Antibody variants against a Nocardioides LuxR family regulator

The target is a LuxR family transcriptional regulator from Nocardioides: MTLAISEPRAHLPVRRLDRLSRRELEVLELIAEGFSNAAIAAELYVAGKTVETVCSNIFRKLELHPSDHVNRRVLAVLVLLRETAS

The starting antibody Fv, with each chain numbered sequentially, is: VH: EVQLVESGGGLVQPGRSLRLSCTASGFTPGINIISWVRQAPGKGLEWVAEIIIIRGKKHTEYAESVKGRFTISRDDSKSIVYLQMNSLRTEDTALYYCTRLTFPRARNPEEKDQAGMVWGKGTTVTVSS VL: DIQMTQSPSSVSASVGDRVTITCRASQSVGIDLNWYQQKPGKAPKLLIYAASNLQSGVPSRFSGSGSGTDFTLTISSLQPEDFASYFCQQVDRSPMTFGGGTKVEME

The two are predicted to dock like this:
């Protein structure tokens, strides 16, 4: 039996990081460096509300839903590390 | 101070190839986005291709007008970005700029002087019979 | 792709005038919009990043505002060196598209 995977790769799932904007990727990198939202705002010269909105968008785009059992910030960093591992 | 130096432009016939080089110094921590942007004589700016370097991993994107003909790549040394241009057409005639997009960081004050987008001087590509 | 509609395409003005240039994005780009000045034969020069942040070394007569889809570059009092072309660029997502440009020329 032969699995036929000759279909165009255009239908393969994109990596979850590919959903993020450039600013969202930059903020996620700072989250991975251990920065708080206030530190991110100061570091990037943006308002704290901008950082909060960007973080919400990161979680939504990575399909990380609110939960009492998980830390979405940690899960987002794990996505970053997994998808950029060589 | 960060500088971008393009090279490899020239006069070529349609259907031929050229490879442009961009020597970039001073990659920062975080996301580094190197792009090629072109400007035909008397025309506006057109984004052509980009390579995104995230924790050493490369991701590439292309304008529809060059997809399949142009390839952006990075030397393993991380100091040179190439644009391989195959099957050149007369409408590819332009001044080609190498650019670098970063988000300025307070920890790197030199980035504030070159905040957002750094542009090279450009290299001219002329595609003509 | 995100379309960037820039207006006006040109403006005639005198030294001392207030000049306003607008860009509209076809989809929200948040605050990730840059403004550039370009003089003939030169590379573009960054004026404003992240919609409203003045680049180091750029005179304070330049200012930017807006978020989402509507953005404005303002020159509060035009100087002789400000006669040039101006472009916006969204840097939210690829392709990082440019506006069509605005030529500011002497009246």
């Amino acid at each position: 039996m032969t699995l036929a995977i000759s279909e165009p790769r255009a239908h393969l799932p994109v990596r979850r990081l590919d959903r993020l904007s450039r600013r969202e990727l930059e903020v996620l990198e700072l989250i991975a460096e251990g920065f708080s939202n206030a530190a991110i705002a100061a570091e990037l010269y943006v308002a704290g509300k901008t950082v909060e909105t960007v973080c919400s968008n990161i979680f939504r785009k990575l399909e990380l839903h609110p939960s009492d059992h998980v830390n979405r910030r940690v899960l987002a960093v794990l996505v970053l590390l997994r998808e950029t591992a060589s | 101070e960060v500088q971008l130096v393009e090279s490899g432009g020239g006069l070529v016939q349609p259907g031929r190839s050229l490879r442009l080089s961009c020597t970039a110094s001073g990659f920062t921590p975080g996301i580094n986005i190197i792009s090629w942007v072109r400007q035909a004589p008397g025309k506006g700016l057109e984004w052509v291709a980009e390579i995104i370097i995230i924790r050493g991993k490369k991701h590439t994107e292309y304008a529809e007008s060059v997809k399949g003909r142009f390839t952006i790549s990075r030397d393993d040394s991380k100091s040179i970005v190439y644009l391989q241009m195959n099957s050149l057409r007369t409408e590819d005639t332009a001044l080609y700029y190498c650019t670098r997009l970063t988000f300025p960081r307070a920890r790197n004050p030199e980035e504030k002087d070159q905040a957002g987008m750094v542009w090279g001087k450009g290299t001219t590509v002329t595609v003509s019979s | 792709d995100i379309q960037m509609t820039q207006s006006p395409s040109s403006v005639s003005a005198s030294v001392g005038d207030r000049v306003t240039i607008t860009c509209r994005a076809s989809q929200s780009v948040g605050i990730d919009l840059n403004w550039y000045q370009q003089k003939p034969g030169k590379a573009p020069k960054l004026l404003i990043y992240a919609a409203s942040n003045l680049q180091s070394g750029v005179p304070s007569r330049f200012s930017g505002s807006g978020s989402g889809t509507d953005f404005t570059l303002t020159i509060s009092s035009l100087q002789p060196e400000d006669f040039a072309s101006y472009f916006c660029q969204q840097v939210d997502r690829s392709p990082m598209t440019f506006g069509g440009g605005t030529k500011v020329e002497m009246e």

All structures and outcomes here are computed predictions, and none is a measurement.

What happens on changing light isoleucine 31 to tyrosine, where the CDR-L1 isoleucine rests against target Arg23? The variant is less likely to bind, by the model, and the starting design remains the running best. No reliable pose emerges, so it is only an inference that the ring is too bulky for this spot.

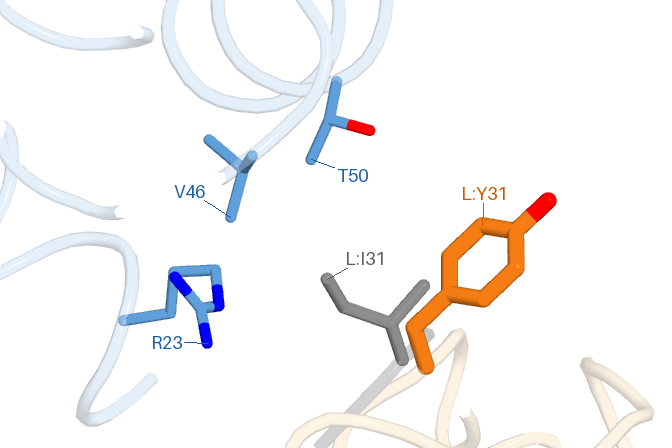
Light isoleucine 31 (gray) to tyrosine (orange) is overlaid on the earlier pose, with target Arg23, Val46 and Thr50 in blue. Only one of the repeated predictions is pictured each time, with dashes for its possible hydrogen bonds; the description keeps to bonds found in a majority of the models.

Heavy Arg107, in CDR-H3, forms salt bridges with target Glu33 and Glu43, touches Phe35, and hydrogen-bonds to Glu43 through its backbone. How does arginine 107 to isoleucine fare? The mutation is predicted to be damaging. Its contacts are uncertain, but a hydrocarbon side chain cannot pair with glutamates, which is a plausible cause.

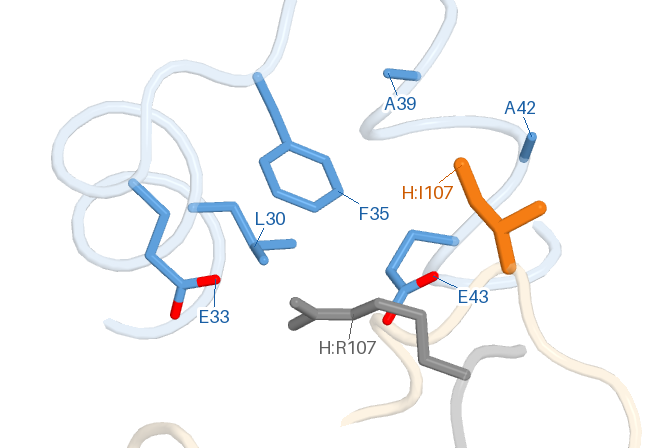
Heavy arginine 107 to isoleucine is overlaid on the earlier pose near target Glu33, Phe35 and Glu43.

Does heavy proline 29 to serine matter, at a CDR-H1 position with no lasting target contact? The prediction is essentially unchanged, and the proline stays. Serine does not engage the target either, which probably explains the indifference.

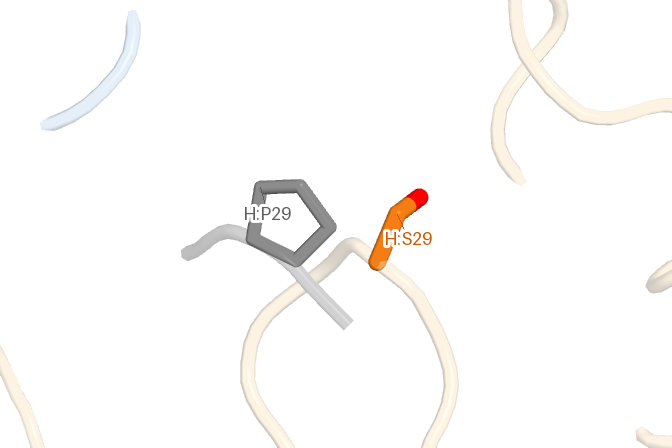
Heavy proline 29 to serine is shown with no target residue close enough to draw.

Light Asp32, in CDR-L1, lies against target Arg23 and forms a salt bridge with it. What follows from aspartate 32 to leucine? This variant comes out behind in the prediction and cannot be placed with confidence. Leucine is branched like aspartate but uncharged, so the likely cost is the pairing with the arginine.

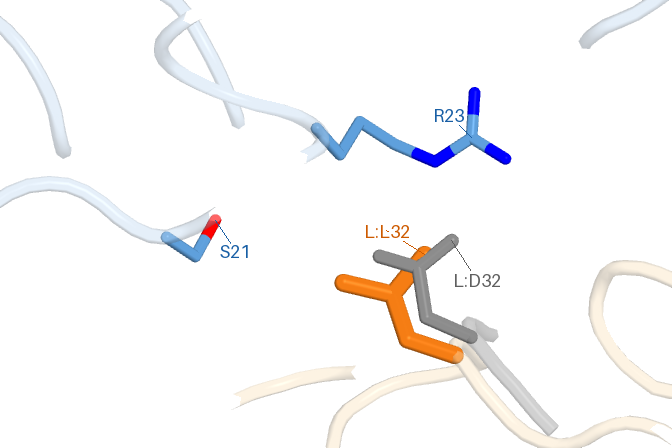
Light aspartate 32 to leucine is overlaid on the earlier pose beside target Ser21 and Arg23.

What about light aspartate 32 to asparagine, which turns the acid facing target Arg23 into an amide? It is inferior by the score, again without a dependable pose. Asparagine preserves size and polarity, so the result suggests that the negative charge itself matters.

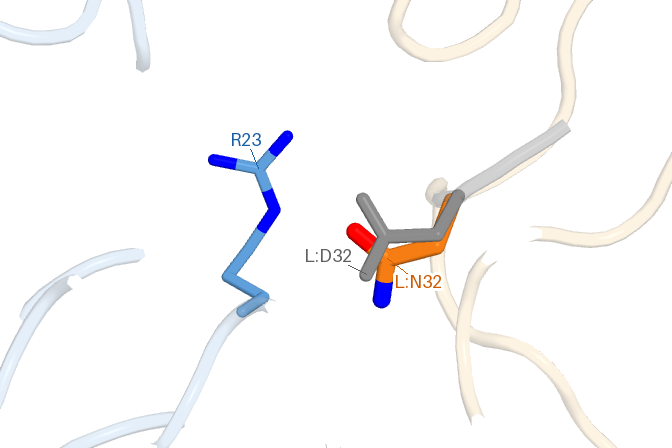
Light aspartate 32 to asparagine is overlaid on the earlier pose beside target Arg23.

In CDR-H3, heavy Arg105 makes a salt bridge with target Glu26 and leans on Leu30 and Glu43. Where does arginine 105 to isoleucine land? By the model, binding becomes less likely. There is no trustworthy structure to inspect, though removing a positive charge from such acidic surroundings is a reasonable explanation.

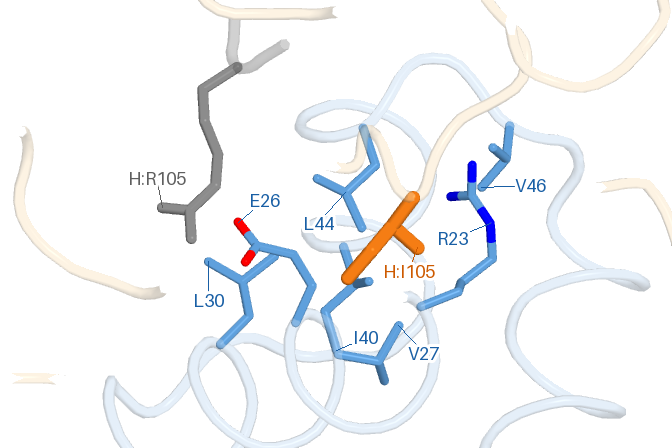
Heavy arginine 105 to isoleucine is overlaid on the earlier pose near target Glu26, Leu30 and Leu44.

This round changes light isoleucine 31 to glutamate. What does an acid do in place of the nonpolar contact with target Arg23? It falls behind the running best in the prediction. A salt bridge might seem available, but no reliable pose supports one. Together with the tyrosine result, this suggests a preference for a compact hydrophobic side chain.

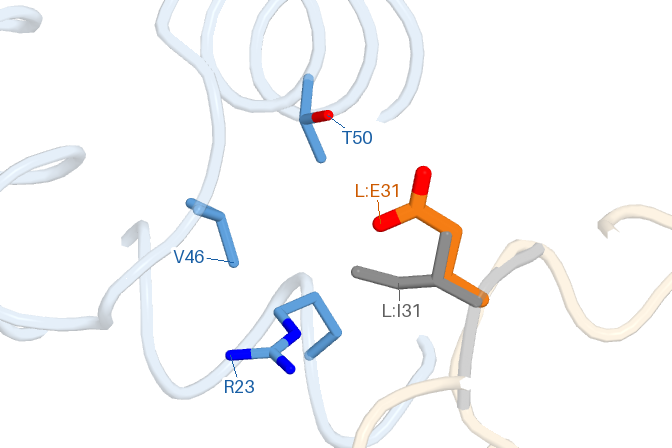
Light isoleucine 31 to glutamate appears with target Arg23, Val46 and Thr50.

How does heavy arginine 107 to tyrosine compare, given that the arginine pairs with target Glu33 and Glu43 and lies against Phe35? The model treats the mutation as damaging, and leaves its placement unresolved. Tyrosine and isoleucine both remove the positive charge, which may be their shared problem in this version of the loop.

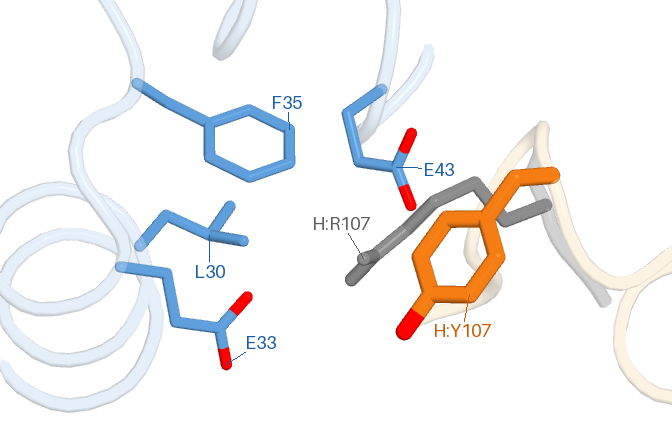
Heavy arginine 107 to tyrosine appears with target Leu30, Glu33, Phe35 and Glu43.

What comes of heavy arginine 105 to lysine, at the position that pairs with target Glu26 and touches Leu30 and Glu43? The variant comes out ahead in the prediction and becomes the running best. Lys105 keeps the Glu26 salt bridge and the Glu43 contact, and meets target Leu44 in place of Leu30. Elsewhere, heavy Ile31 loses its backbone hydrogen bond to target Glu26, and heavy Arg107 leaves target Phe35. Since isoleucine ranks lower here, charge seems important, and the slimmer lysine may simply fit more easily, though the contacts do not clearly explain the gain.

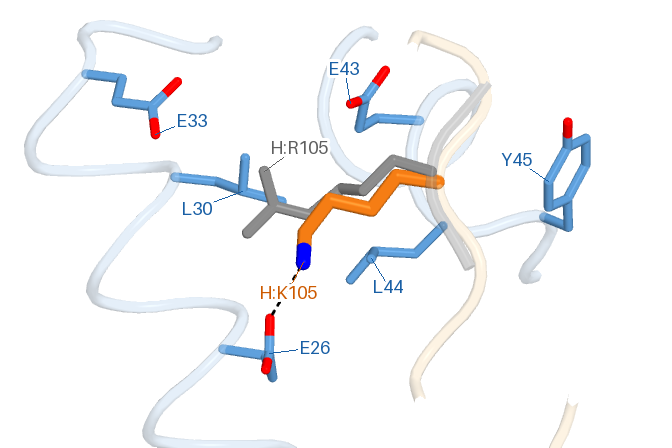
Heavy arginine 105 to lysine is drawn among target Glu26, Leu30, Glu43 and Leu44.

With heavy Lys105 carried forward, what is the effect of light aspartate 32 to glutamate, which lengthens the acid paired with target Arg23? By the score, it is inferior to the running best. Glutamate retains both the packing and the salt bridge, so the contacts leave the decline unexplained. Perhaps the longer side chain makes the same pairing with more strain.

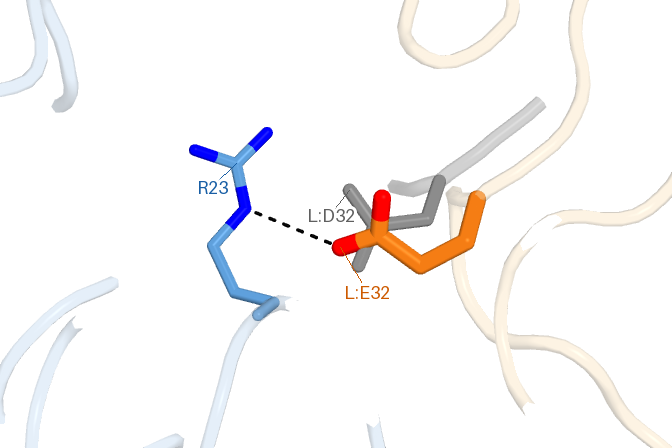
Light aspartate 32 to glutamate is drawn beside target Arg23.

Heavy Ile31, in CDR-H1, sits against Leu25, Glu26 and Glu29 on a target helix. What does isoleucine 31 to tyrosine do? The two designs finish about level in the prediction, and isoleucine is retained. The tyrosine only grazes target Arg22, which trades its salt bridge with heavy Glu50 for one with light Asp32 and gains a hydrogen bond with the backbone of light Val91. Heavy Ile54 leaves target Leu25 and Thr84, while heavy Lys105 adds packing against target Glu26. These gains and losses may roughly cancel.

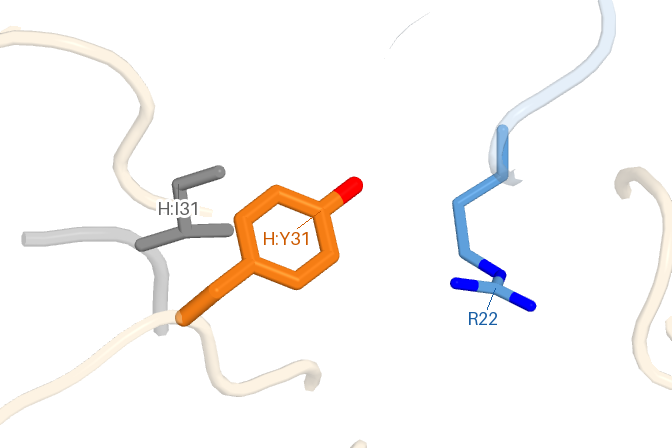
Heavy isoleucine 31 to tyrosine is shown near target Arg22, with the old binder overlaid on the new pose.

Heavy Pro104, in CDR-H3, rests on Tyr45 in a target loop. How does the design respond to proline 104 to arginine? It is far more likely to bind, by the model, and takes over as the running best. Arg104 forms salt bridges with target Glu26 and Glu33 and lies along Leu30 and Glu43. Its neighbor Lys105 gives up the Glu26 salt bridge and settles against target Tyr45. Heavy Ile31 regains its backbone hydrogen bond to target Glu26 and light Ile31 picks up contact with target Arg23, while heavy Ile54 and Leu101 lose touch with target Thr84 and Arg22, respectively. The likely benefit is a long, positive side chain that spans the acidic patch, and removing proline may also free the loop to adjust.

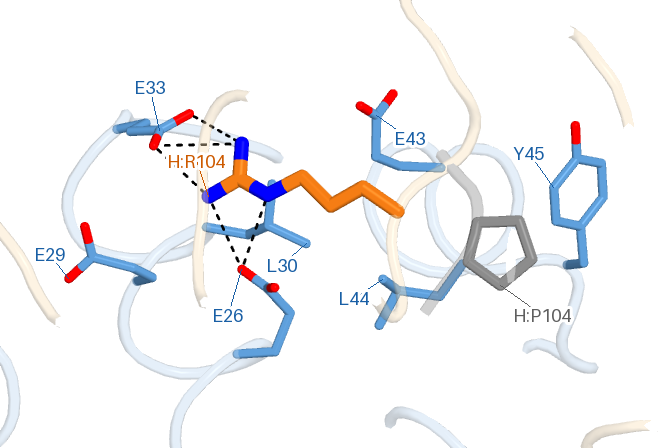
Heavy proline 104 to arginine is drawn among target Glu26, Leu30, Glu33, Glu43 and Tyr45.

In the design carrying heavy Arg104 and Lys105, heavy His59 of CDR-H2 hydrogen-bonds to target Arg15. Does histidine 59 to tyrosine shift the ranking? The mutation is predicted to be tolerated, with no clear advantage, and is not kept. Tyrosine loses the hydrogen bond and just brushes target Glu83 and Thr84, suggesting that this bond contributes little.

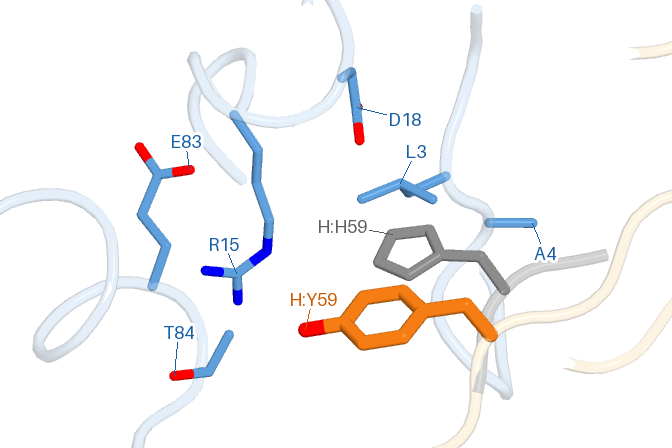
Heavy histidine 59 to tyrosine appears with target Arg15, Asp18, Glu83 and Thr84.

Light Asp92, in CDR-L3, meets target Arg22 through a hydrogen bond between their backbones. What results from aspartate 92 to tyrosine? The mutation is predicted to be advantageous and joins the running best. The backbone bond survives, while the ring lies against target Ser21 and the tyrosine hydrogen-bonds to target Lys61. The gain plausibly comes from adding side-chain contacts where only the backbone was engaged.

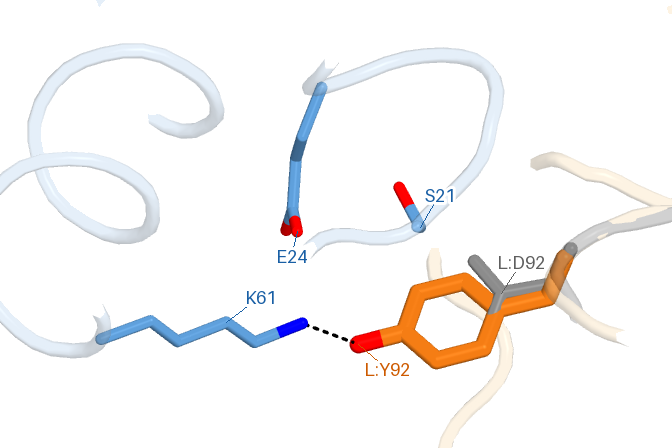
Light aspartate 92 to tyrosine is drawn with target Ser21, Glu24 and Lys61.

With light Tyr92 in place, heavy His59 has no consistent target contact. How does histidine 59 to tyrosine fare in this setting? It roughly ties the running best by the score, so histidine remains. This time tyrosine touches target Arg15 and hydrogen-bonds to it. Both rounds suggest that contact with Arg15 counts for little.

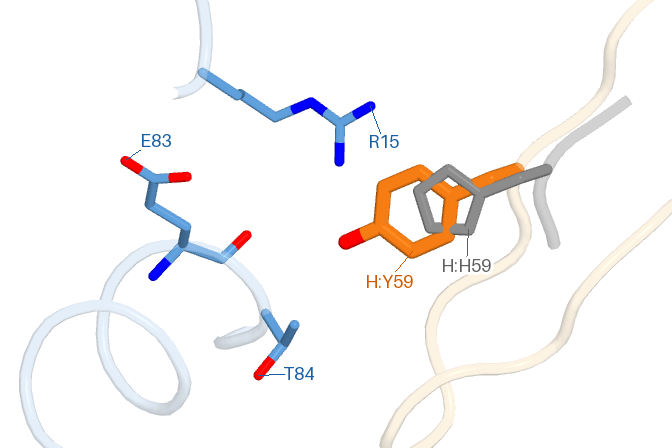
Heavy histidine 59 to tyrosine is shown beside target Arg15, Glu83 and Thr84.

Heavy Ile31 now touches target Leu25 and Glu26, with a backbone hydrogen bond to the latter. What does isoleucine 31 to valine change? The prediction hardly moves, and the running best stands. Valine keeps the packing without the hydrogen bond. As tyrosine is also tolerated, this position appears permissive.

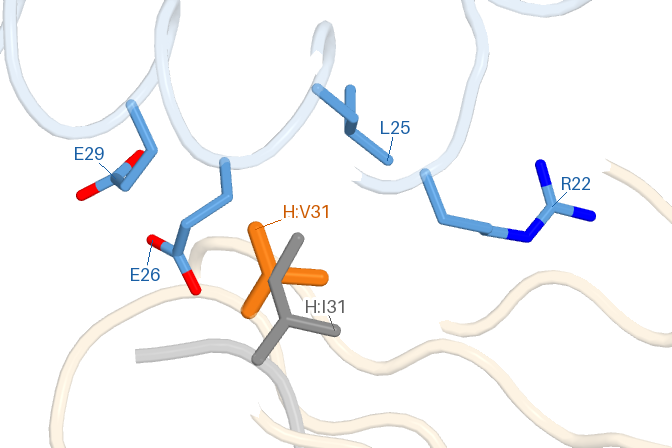
Heavy isoleucine 31 to valine appears with target Arg22, Leu25, Glu26 and Glu29.

What happens with light aspartate 32 to serine, where the aspartate still lies against target Arg23 in a salt bridge? The variant falls far behind in the prediction and is set aside. It has no credible pose, but serine is short and neutral and presumably leaves the arginine without its partner, as leucine and asparagine would.

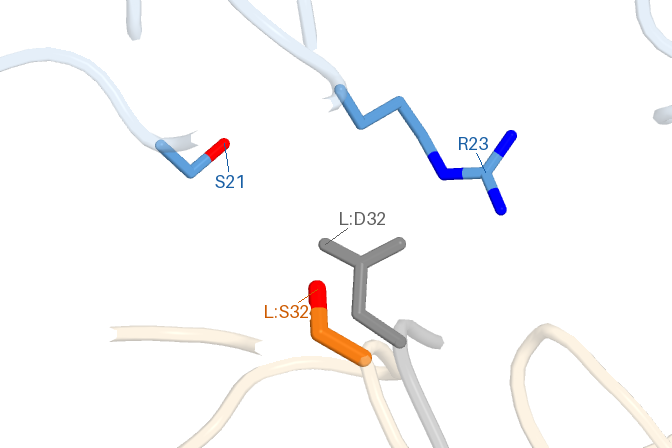
Light aspartate 32 to serine is overlaid on the earlier pose near target Ser21 and Arg23.

The overall best design combines heavy arginine 105 to lysine, heavy proline 104 to arginine and light aspartate 92 to tyrosine. It is far superior to the start by the score, and its interface is predicted with confidence.

Its sequence is: VH: EVQLVESGGGLVQPGRSLRLSCTASGFTPGINIISWVRQAPGKGLEWVAEIIIIRGKKHTEYAESVKGRFTISRDDSKSIVYLQMNSLRTEDTALYYCTRLTFRKARNPEEKDQAGMVWGKGTTVTVSS VL: DIQMTQSPSSVSASVGDRVTITCRASQSVGIDLNWYQQKPGKAPKLLIYAASNLQSGVPSRFSGSGSGTDFTLTISSLQPEDFASYFCQQVYRSPMTFGGGTKVEME

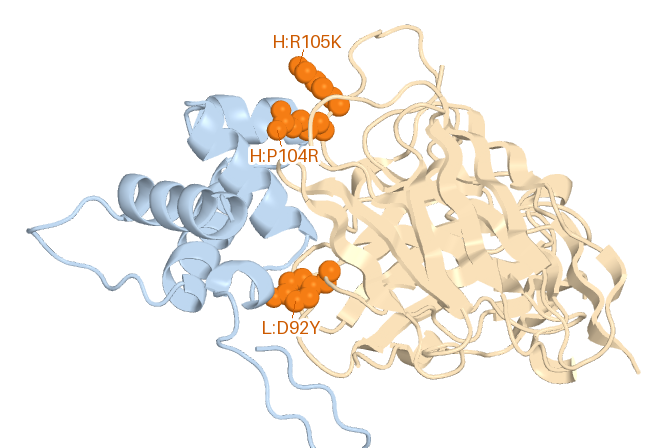
The whole final complex shows the target in pale blue and the binder in pale orange, with side chains that differ from the start as orange spheres.

Against this target, the predictions favor a binder that complements both an acidic patch and a basic one. On the acidic side, they favor positive residues in CDR-H3: arginine at heavy 104 to reach target Glu26 and Glu33, and lysine at heavy 105, which lies against target Glu43 and Tyr45 and bonds to the Glu43 backbone. Heavy Arg55 pairs with target Glu29, though no mutation tests it. Arginine is also preferred at heavy 107 in the starting design, but it makes no steady contact in the final one, so its role there is uncertain.

On the basic side, the predictions favor aspartate at light 32 facing target Arg23, and a compact hydrophobic isoleucine at light 31 against target Arg23, Val46 and Thr50. Target Arg22 pairs with heavy Glu50 amid heavy Ile33, Ile52 and Phe103 and light Met96, all untested. Tyrosine at light 92 extends the interface to target Ser21 and Lys61.

Heavy positions 29, 31 and 59 accept the mutations tried without clear predicted benefit. The changes to avoid, by the model, are uncharged replacements at heavy 105 and 107, tyrosine or glutamate at light 31, and every tested substitute for light Asp32, including glutamate with its matching charge.